# Nanobody substitutions against a Vibrio LysR-family regulator, worked through one trial at a time

The residue that stands out at this site is a glutamate near the end of a target helix. It offers a negative charge and an exposed stretch of backbone, with greasy side chains close by. The target is a LysR family transcriptional regulator from Vibrio, a family known for binding DNA through a helix-turn-helix domain. The binder is a nanobody.

Target sequence: MRKLVPLKSIYAFVAVAESGSMTEAAQILSVSHSAVSQAIKSLESQVYKPLFDRIGRQVQLNADGKKYYRKVAPALEQIVDAKEAL

Starting nanobody: EVQLVESGGGLVQTGGSLRLSCTASGSISSFIRIGWYRQVPGTQYELVAGITGSGFIKYEDSVKGRFTISRDNAKNTLYLQMNSLKPEDTGMYYCAGGDVDEDSSSWGQGTQVTVSS

Computed backbone of the complex, before any changes:
Amino acid sequence: MRKLVPLKSIYAFVAVAESGSMTEAAQILSVSHSAVSQAIKSLESQVYKPLFDRIGRQVQLNADGKKYYRKVAPALEQIVDAKEAL
Amino acid sequence: EVQLVESGGGLVQTGGSLRLSCTASGSISSFIRIGWYRQVPGTQYELVAGITGSGFIKYEDSVKGRFTISRDNAKNTLYLQMNSLKPEDTGMYYCAGGDVDEDSSSWGQGTQVTVSS
């Protein structure tokens, strides 16, 4: 049986990846900056890899982060689409 | 390599409307970001409106409430509906975006928007 990463952690990851900013991701998700940061740290601990590089105040996906994004972003969209197809 | 082609620019009076289209030669559904940028000659490009891969939308403050960005992934087309146009909206409008790799951004050739007094 495969271990599951919490869906909310994947949501936070995608929001940060797409916005390039923890602050903008927090606004998109309507949570605190610290909640986003904790969700990212939790995700990285569960996949055993850092997924972002910090460049000044900006964040960007590193190589592992790009690999993860390419898989989880379409999957998340399918989950969203499944609800909307009801 | 995805090519982007803008259309719909032109000359319009203040208060008028235009609809810009950006047609892609391939899929834009995997783009991490895609959007509309504008430039008045001698200035920096500025983001007018953008959509991320998951559908988050951002507008430049001066266009909020007047411009609406949308996309149709099935048609690989990005739109910008521009209402209540002002002379300061005059400029060359570009469609630009790319997949998750930073060096793979694609830009169109641009379409001119001119708003007369």

All structures, contacts and binding changes below were computed, and none was measured in a lab.

That glutamate is the target's E18. In the starting model, four binder residues met it: I32 and R33 from CDR1, and T52 and S54 from CDR2. Nearby, F56 packed on the target's A15 and I28, and K58 formed a salt bridge with E24. From CDR3, V100 packed on K66, Y69 and R70, while D101 formed a salt bridge with R70. Each trial below changed the current lead, and a substitution was carried forward only if the predicted binding improved.

## Trial 1: F56W

In silico, F56W should raise affinity for the target, so W56 was carried forward. This CDR2 position faces a mostly greasy patch. The binder's F56 had packed on the target's A15 and I28; W56 kept both and added V14 and E18. The likely reason is size: tryptophan has more aromatic surface to lay against the same patch.

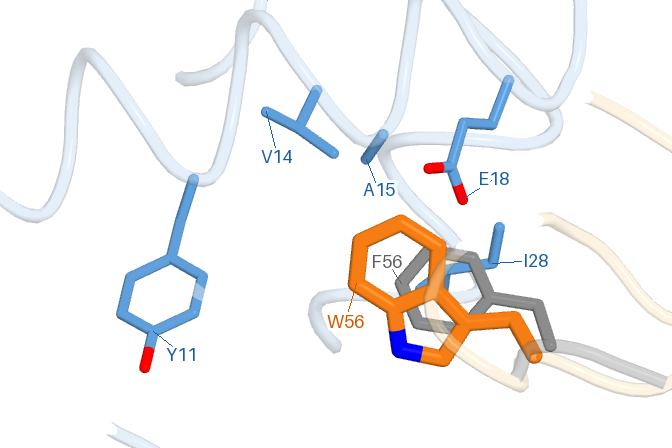
Close-up of F56W, with the old side chain in gray, the new one in orange and target residues Y11, V14, A15, E18 and I28 in blue. Here and below, any dashes link polar atoms that lie close in one sampled model; the text goes by what most predictions agree on, which may be fewer bonds.

## Trial 2: I32Y + V100A

Binding-wise, the I32Y + V100A variant was predicted to be severely impaired, and the current lead stayed as it was. I32 in CDR1 had packed on the target's E18 and Y69, and V100 in CDR3 on K66, Y69 and R70. With both replaced, the model no longer settled on a reliable placement, so there are no new contacts to interpret. The pair alone cannot say which substitution did the damage.

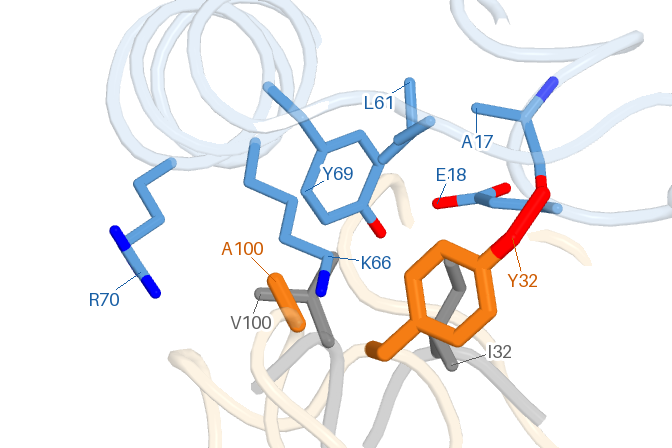
Close-up of I32Y and V100A, with target residues A17, E18, L61, K66, Y69 and R70.

## Trial 3: I32Y

Think of I32Y as a predicted downgrade to binding, though a smaller one than the pair in trial 2; it was not kept. On paper Y32 gained contacts: its side chain hydrogen-bonded to the backbone of the target's A17, and it packed on A17 and L61 as well as E18 and Y69. In exchange, the neighboring binder residue R33 lost its packing on E18. Perhaps the larger, more polar tyrosine disturbed its neighbor, but the contacts do not settle it.

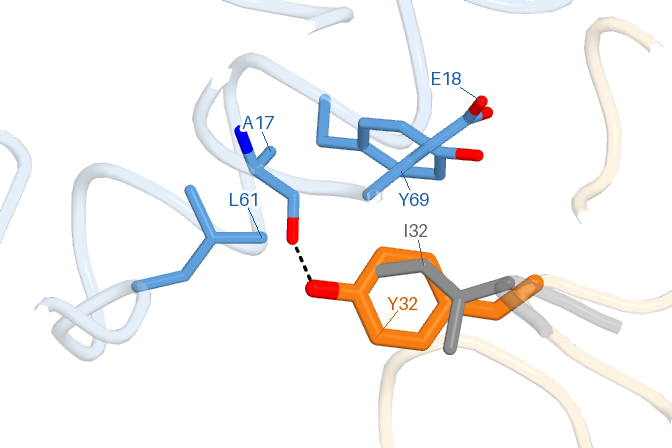
Close-up of I32Y, with target residues A17, E18, L61 and Y69.

## Trial 4: V100W

The model rendered the V100W binder less sticky toward the target, and V100 stayed. The whole pose shifted. W100 made a side-chain hydrogen bond to the backbone of the target's A17, G53 made a backbone hydrogen bond to Y69, and the framework residue R71 paired with E77. Against that, D101 lost its salt bridge with R70, and R33 lost its hydrogen bond to the A17 backbone and its packing on E18. Tryptophan was probably too bulky for valine's place.

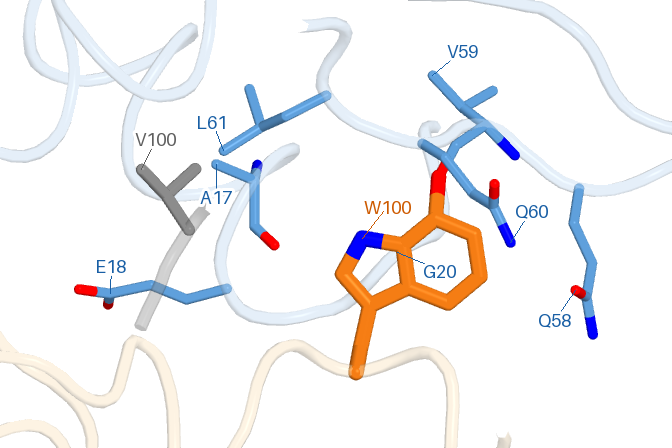
Close-up of V100W, with the old binder laid onto the new pose and target residues A17, E18, G20, Q58, V59, Q60 and L61.

## Trial 5: G53T + D101E

In silico, G53T + D101E should lower affinity for the target, so neither was kept. In CDR3, E101 preserved the negative charge and the salt bridge with the target's R70. In CDR2, G53 had made a backbone hydrogen bond to E18; T53 lost it and only grazed E18 and Y69. The visible loss was therefore at position 53, but the two substitutions were not tested apart, so the blame stays provisional.

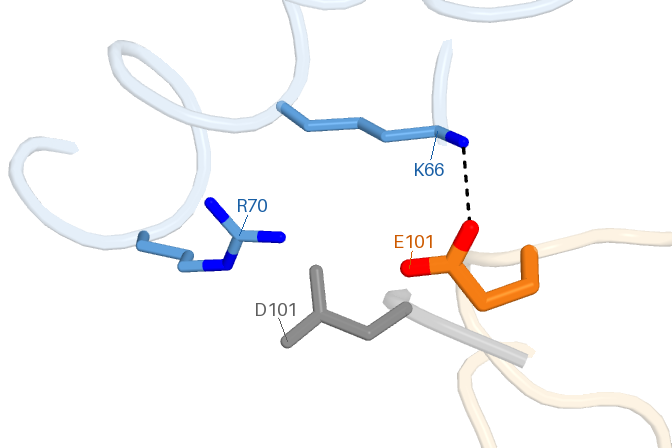
Close-up of D101E, with target residues K66 and R70.

## Trial 6: D101R

Binding-wise, the D101R variant was predicted to be impaired, and D101 stayed. The substitution swapped a negative side chain for a positive one beside the target's R70, turning a salt bridge into a meeting of like charges. R33 also lost its hydrogen bond to the A17 backbone and its packing on E18. New contacts from G53 to Y69 and from R71 to E77 did not make up the difference. Charge repulsion is the simplest explanation.

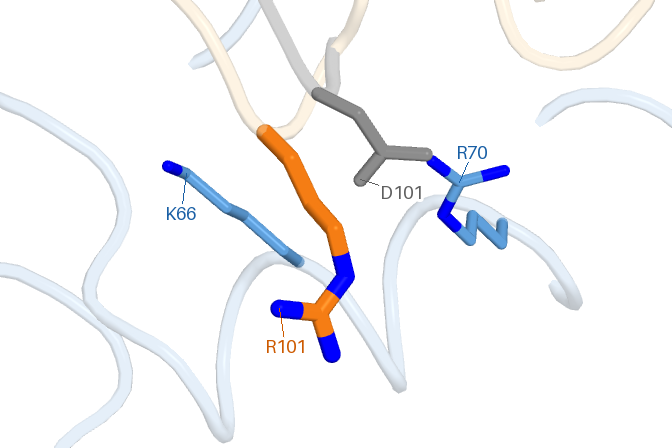
Close-up of D101R, with target residues K66 and R70.

## Trial 7: S54G + W56G

Think of S54G + W56G as a predicted downgrade to binding, and a large one; the current lead was unchanged. Both positions sit in CDR2. S54 had hydrogen-bonded to the target's E18 through both backbone and side chain, while W56 covered V14, A15, E18 and I28. With two glycines there, no dependable pose emerged. Losing both side chains plausibly left too little to hold the loop in place, but this pair cannot rank the two losses.

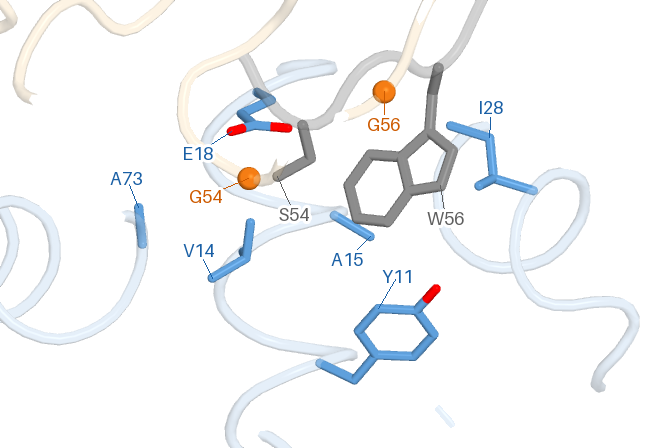
Close-up of S54G and W56G, with target residues Y11, V14, A15, E18, I28 and A73.

## Trial 8: R33K + G53S

The R33K + G53S binder came out of the model less sticky toward the target, so both were dropped. In CDR1, the side chain of R33 had hydrogen-bonded to the backbone of the target's A17 and E18 and packed on E18. K33 made only marginal contact with E18 and S19. S53, like T53 before it, lost glycine's backbone hydrogen bond to E18. Lysine keeps the charge but has fewer hydrogen-bonding groups than arginine, which may account for part of the loss.

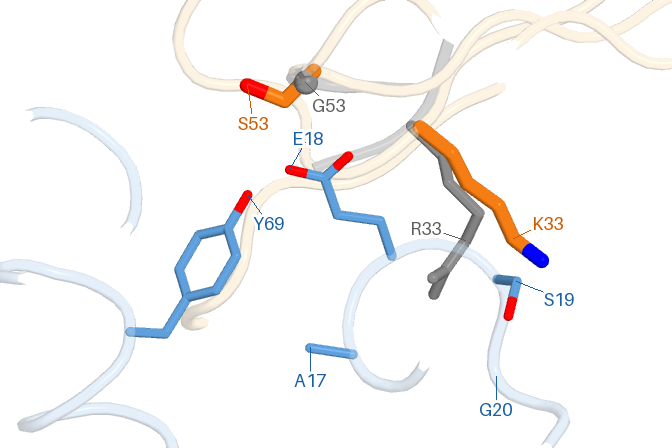
Close-up of R33K and G53S, with target residues A17, E18, S19, G20 and Y69.

## Trial 9: S54G

In silico, S54G should lower affinity for the target, and S54 remained. The backbone hydrogen bond from position 54 to the target's E18 survived, but the side-chain one went with the serine. W56 picked up packing on Y11, without rescuing the result. The drop was smaller than in trial 7, which suggests that removing W56 added substantially to that collapse.

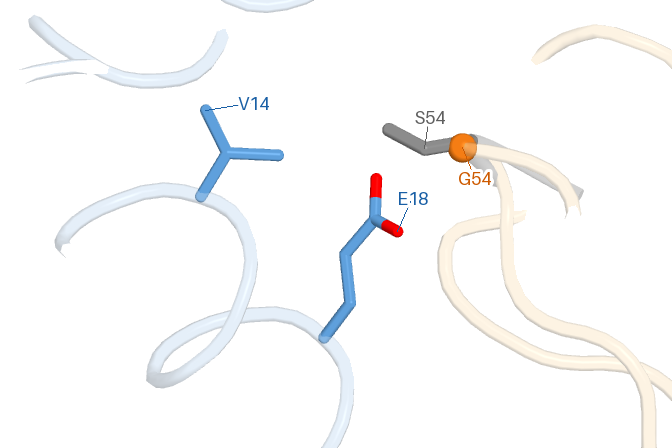
Close-up of S54G, with target residues V14 and E18.

## Trial 10: I32V

Binding-wise, the I32V variant was predicted to be impaired, and I32 stayed. Valine is one carbon shorter than isoleucine and just as greasy. V32 still packed on the target's Y69 but no longer reached E18. Since the larger tyrosine had also scored poorly here, isoleucine's size looks like a good match for this spot.

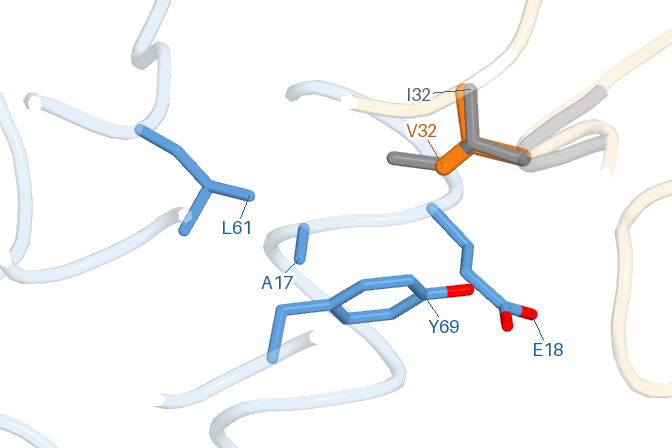
Close-up of I32V, with target residues A17, E18, L61 and Y69.

## Trial 11: S54F

Think of S54F as a predicted upgrade to binding; F54 joined W56 in the current lead. The side-chain hydrogen bond to the target's E18 disappeared, as it had with glycine, but the backbone one held. This time the new side chain gave something back, packing on Y11, L76, E77 and V80, while W56 also gained contact with Y11. Greasy aromatic surface appears to be worth more here than serine's hydroxyl.

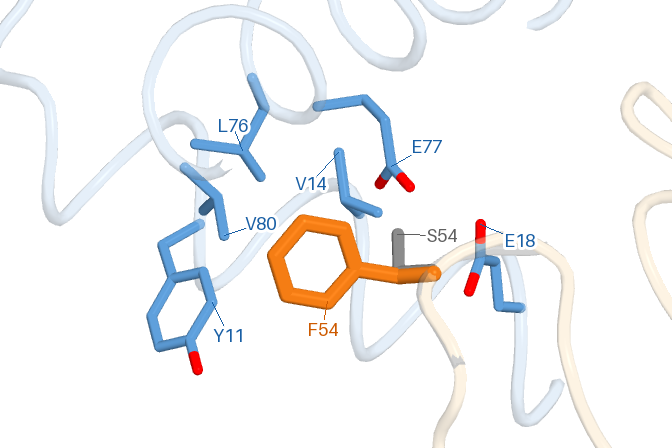
Close-up of S54F, with target residues Y11, V14, E18, L76, E77 and V80.

## Trial 12: S29H + G53R

The model rendered the S29H + G53R binder stickier toward the target, and both substitutions were carried forward. S29, in CDR1, had no steady contact with the target, and H29 made only a faint one with E77. In CDR2, G53 gave up its backbone hydrogen bond to E18, but R53 formed a salt bridge with E77 and packed on E77 and P74. Opposite charges make R53 the likelier contributor, although the pair was not split.

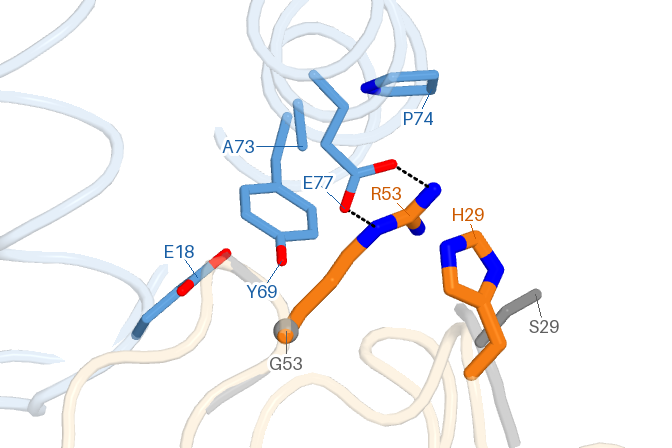
Close-up of G53R and S29H, with target residues E18, Y69, A73, P74 and E77.

## Trial 13: I32R + F54N

In silico, I32R + F54N should lower affinity for the target, and by a wide margin, so neither was kept. R32 packed on the target's A17 and E18 but lost Y69. N54 hydrogen-bonded to E18 through backbone and side chain, yet gave up the packing on Y11, L76, E77 and V80. H29 gained a hydrogen bond to E77, while R33 lost its bond to the A17 backbone. Trading two greasy side chains for polar ones probably hurt, in shares that cannot be separated.

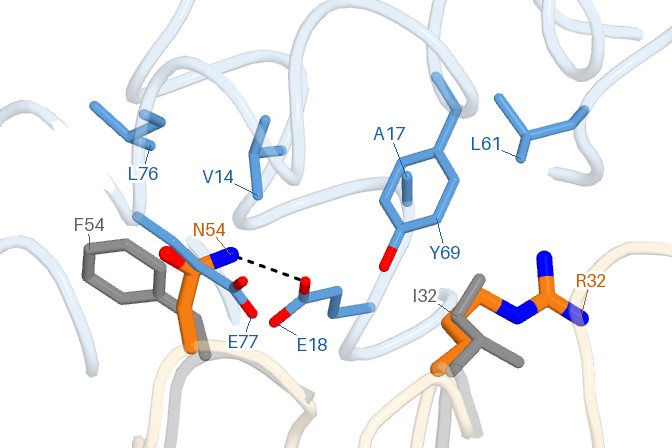
Close-up of F54N and I32R, with target residues V14, A17, E18, L61, Y69, L76 and E77.

## Trial 14: R53I

Binding-wise, the R53I variant was predicted to be severely impaired, and R53 stayed. R53 had paired with the target's E77 and packed on P74. Isoleucine has no charge to offer E77, and the model could not place the binder reliably. The missing charge is a reasonable suspect, but without a trustworthy pose the size of the drop remains unexplained.

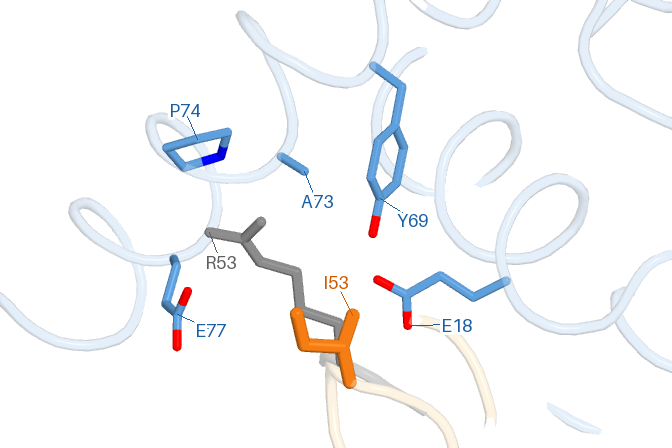
Close-up of R53I, with target residues E18, Y69, A73, P74 and E77.

## Trial 15: R53G + V100A

Think of R53G + V100A as a predicted downgrade to binding; the current lead held. G53 lost the salt bridge with the target's E77 and the packing on P74, leaving a marginal contact with E18. A100 still packed on Y69, just as V100 did in the current lead, and I32 gained A17. The visible loss was at position 53, although alanine's smaller surface may have contributed.

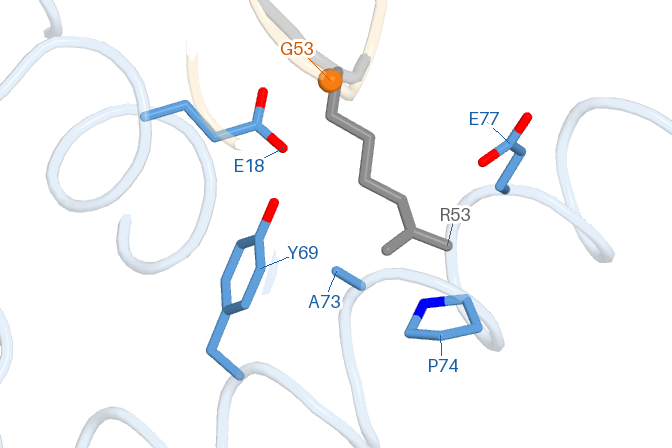
Close-up of R53G, with target residues E18, Y69, A73, P74 and E77.

## Trial 16: R53H

The model rendered the R53H binder less sticky toward the target, so R53 was retained. H53 packed on the target's E18 and made a backbone hydrogen bond to it, but its contacts with E77 and P74 were gone. Histidine is shorter than arginine and mostly uncharged at neutral pH, which fits the loss of the salt bridge.

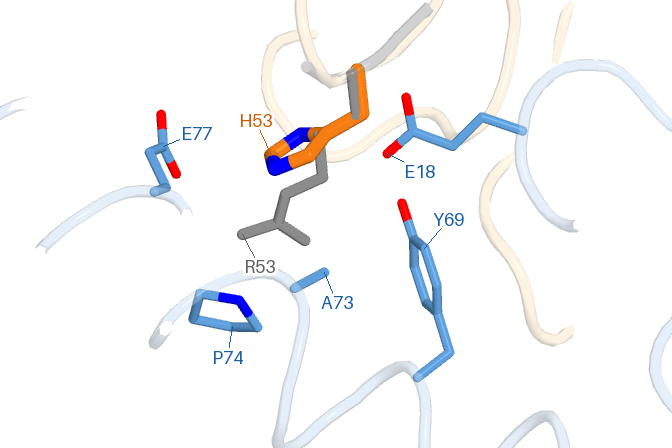
Close-up of R53H, with target residues E18, Y69, A73, P74 and E77.

## Trial 17: R33K + R53K

In silico, R33K + R53K should lower affinity for the target, and neither was adopted. K33 only skimmed E18, S19 and E24, losing arginine's hydrogen bonds to the target backbone. K53 made a backbone hydrogen bond to E18 but no salt bridge with E77. In CDR3, D103 also lost its salt bridge with K66. Positive charge alone evidently did not preserve these contacts, though the two lysines were not tested separately.

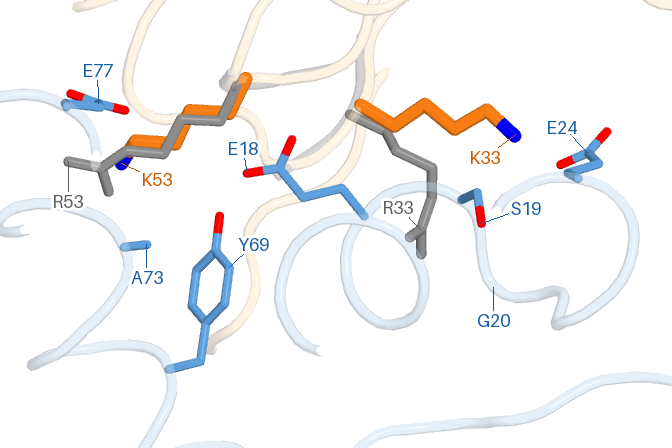
Close-up of R53K and R33K, with target residues E18, S19, G20, E24, Y69, A73 and E77.

## The best design and what this target wants

The best design was the one from trial 12, carrying S29H, G53R, S54F and F56W. Its predicted binding was far better than the starting nanobody's, with a confidently modelled interface.

Final nanobody: EVQLVESGGGLVQTGGSLRLSCTASGSIHSFIRIGWYRQVPGTQYELVAGITRFGWIKYEDSVKGRFTISRDNAKNTLYLQMNSLKPEDTGMYYCAGGDVDEDSSSWGQGTQVTVSS

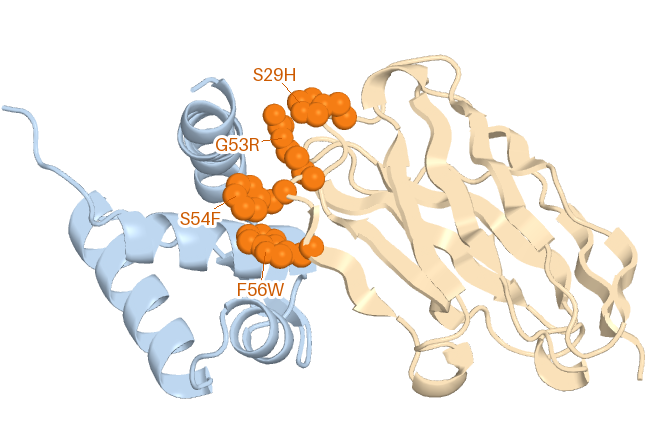
The whole final complex, with the target in pale blue, the binder in pale orange and the side chains that differ from the start as orange spheres.

The predictions favor a CDR2 that pairs grease with charge. Positions 54 and 56 want large aromatics, F54 and W56, against the target's Y11, V14, A15, I28, L76 and V80. Position 53 wants arginine, facing E77 and P74; isoleucine, glycine, histidine and lysine all did worse there, the glycine and lysine alongside a second substitution. The benefit of H29 remains unproven.

In CDR1, the predictions favor isoleucine at 32, since valine and tyrosine each lost ground alone. They also favor arginine at 33, where lysine made weaker contacts in both trials, each time with a partner substitution. In CDR3, keep a negative charge at 101 to meet R70, and avoid a positive one. Keep valine at 100: tryptophan shifted the pose, while alanine appeared only in losing pairs.

T52 facing E18, K58 facing E24 and D103 facing K66 were never varied, so their contacts are reasons for caution rather than tested lessons. The broader habit to take away is to check what a new contact costs: several substitutions gained one and were still predicted to bind less well.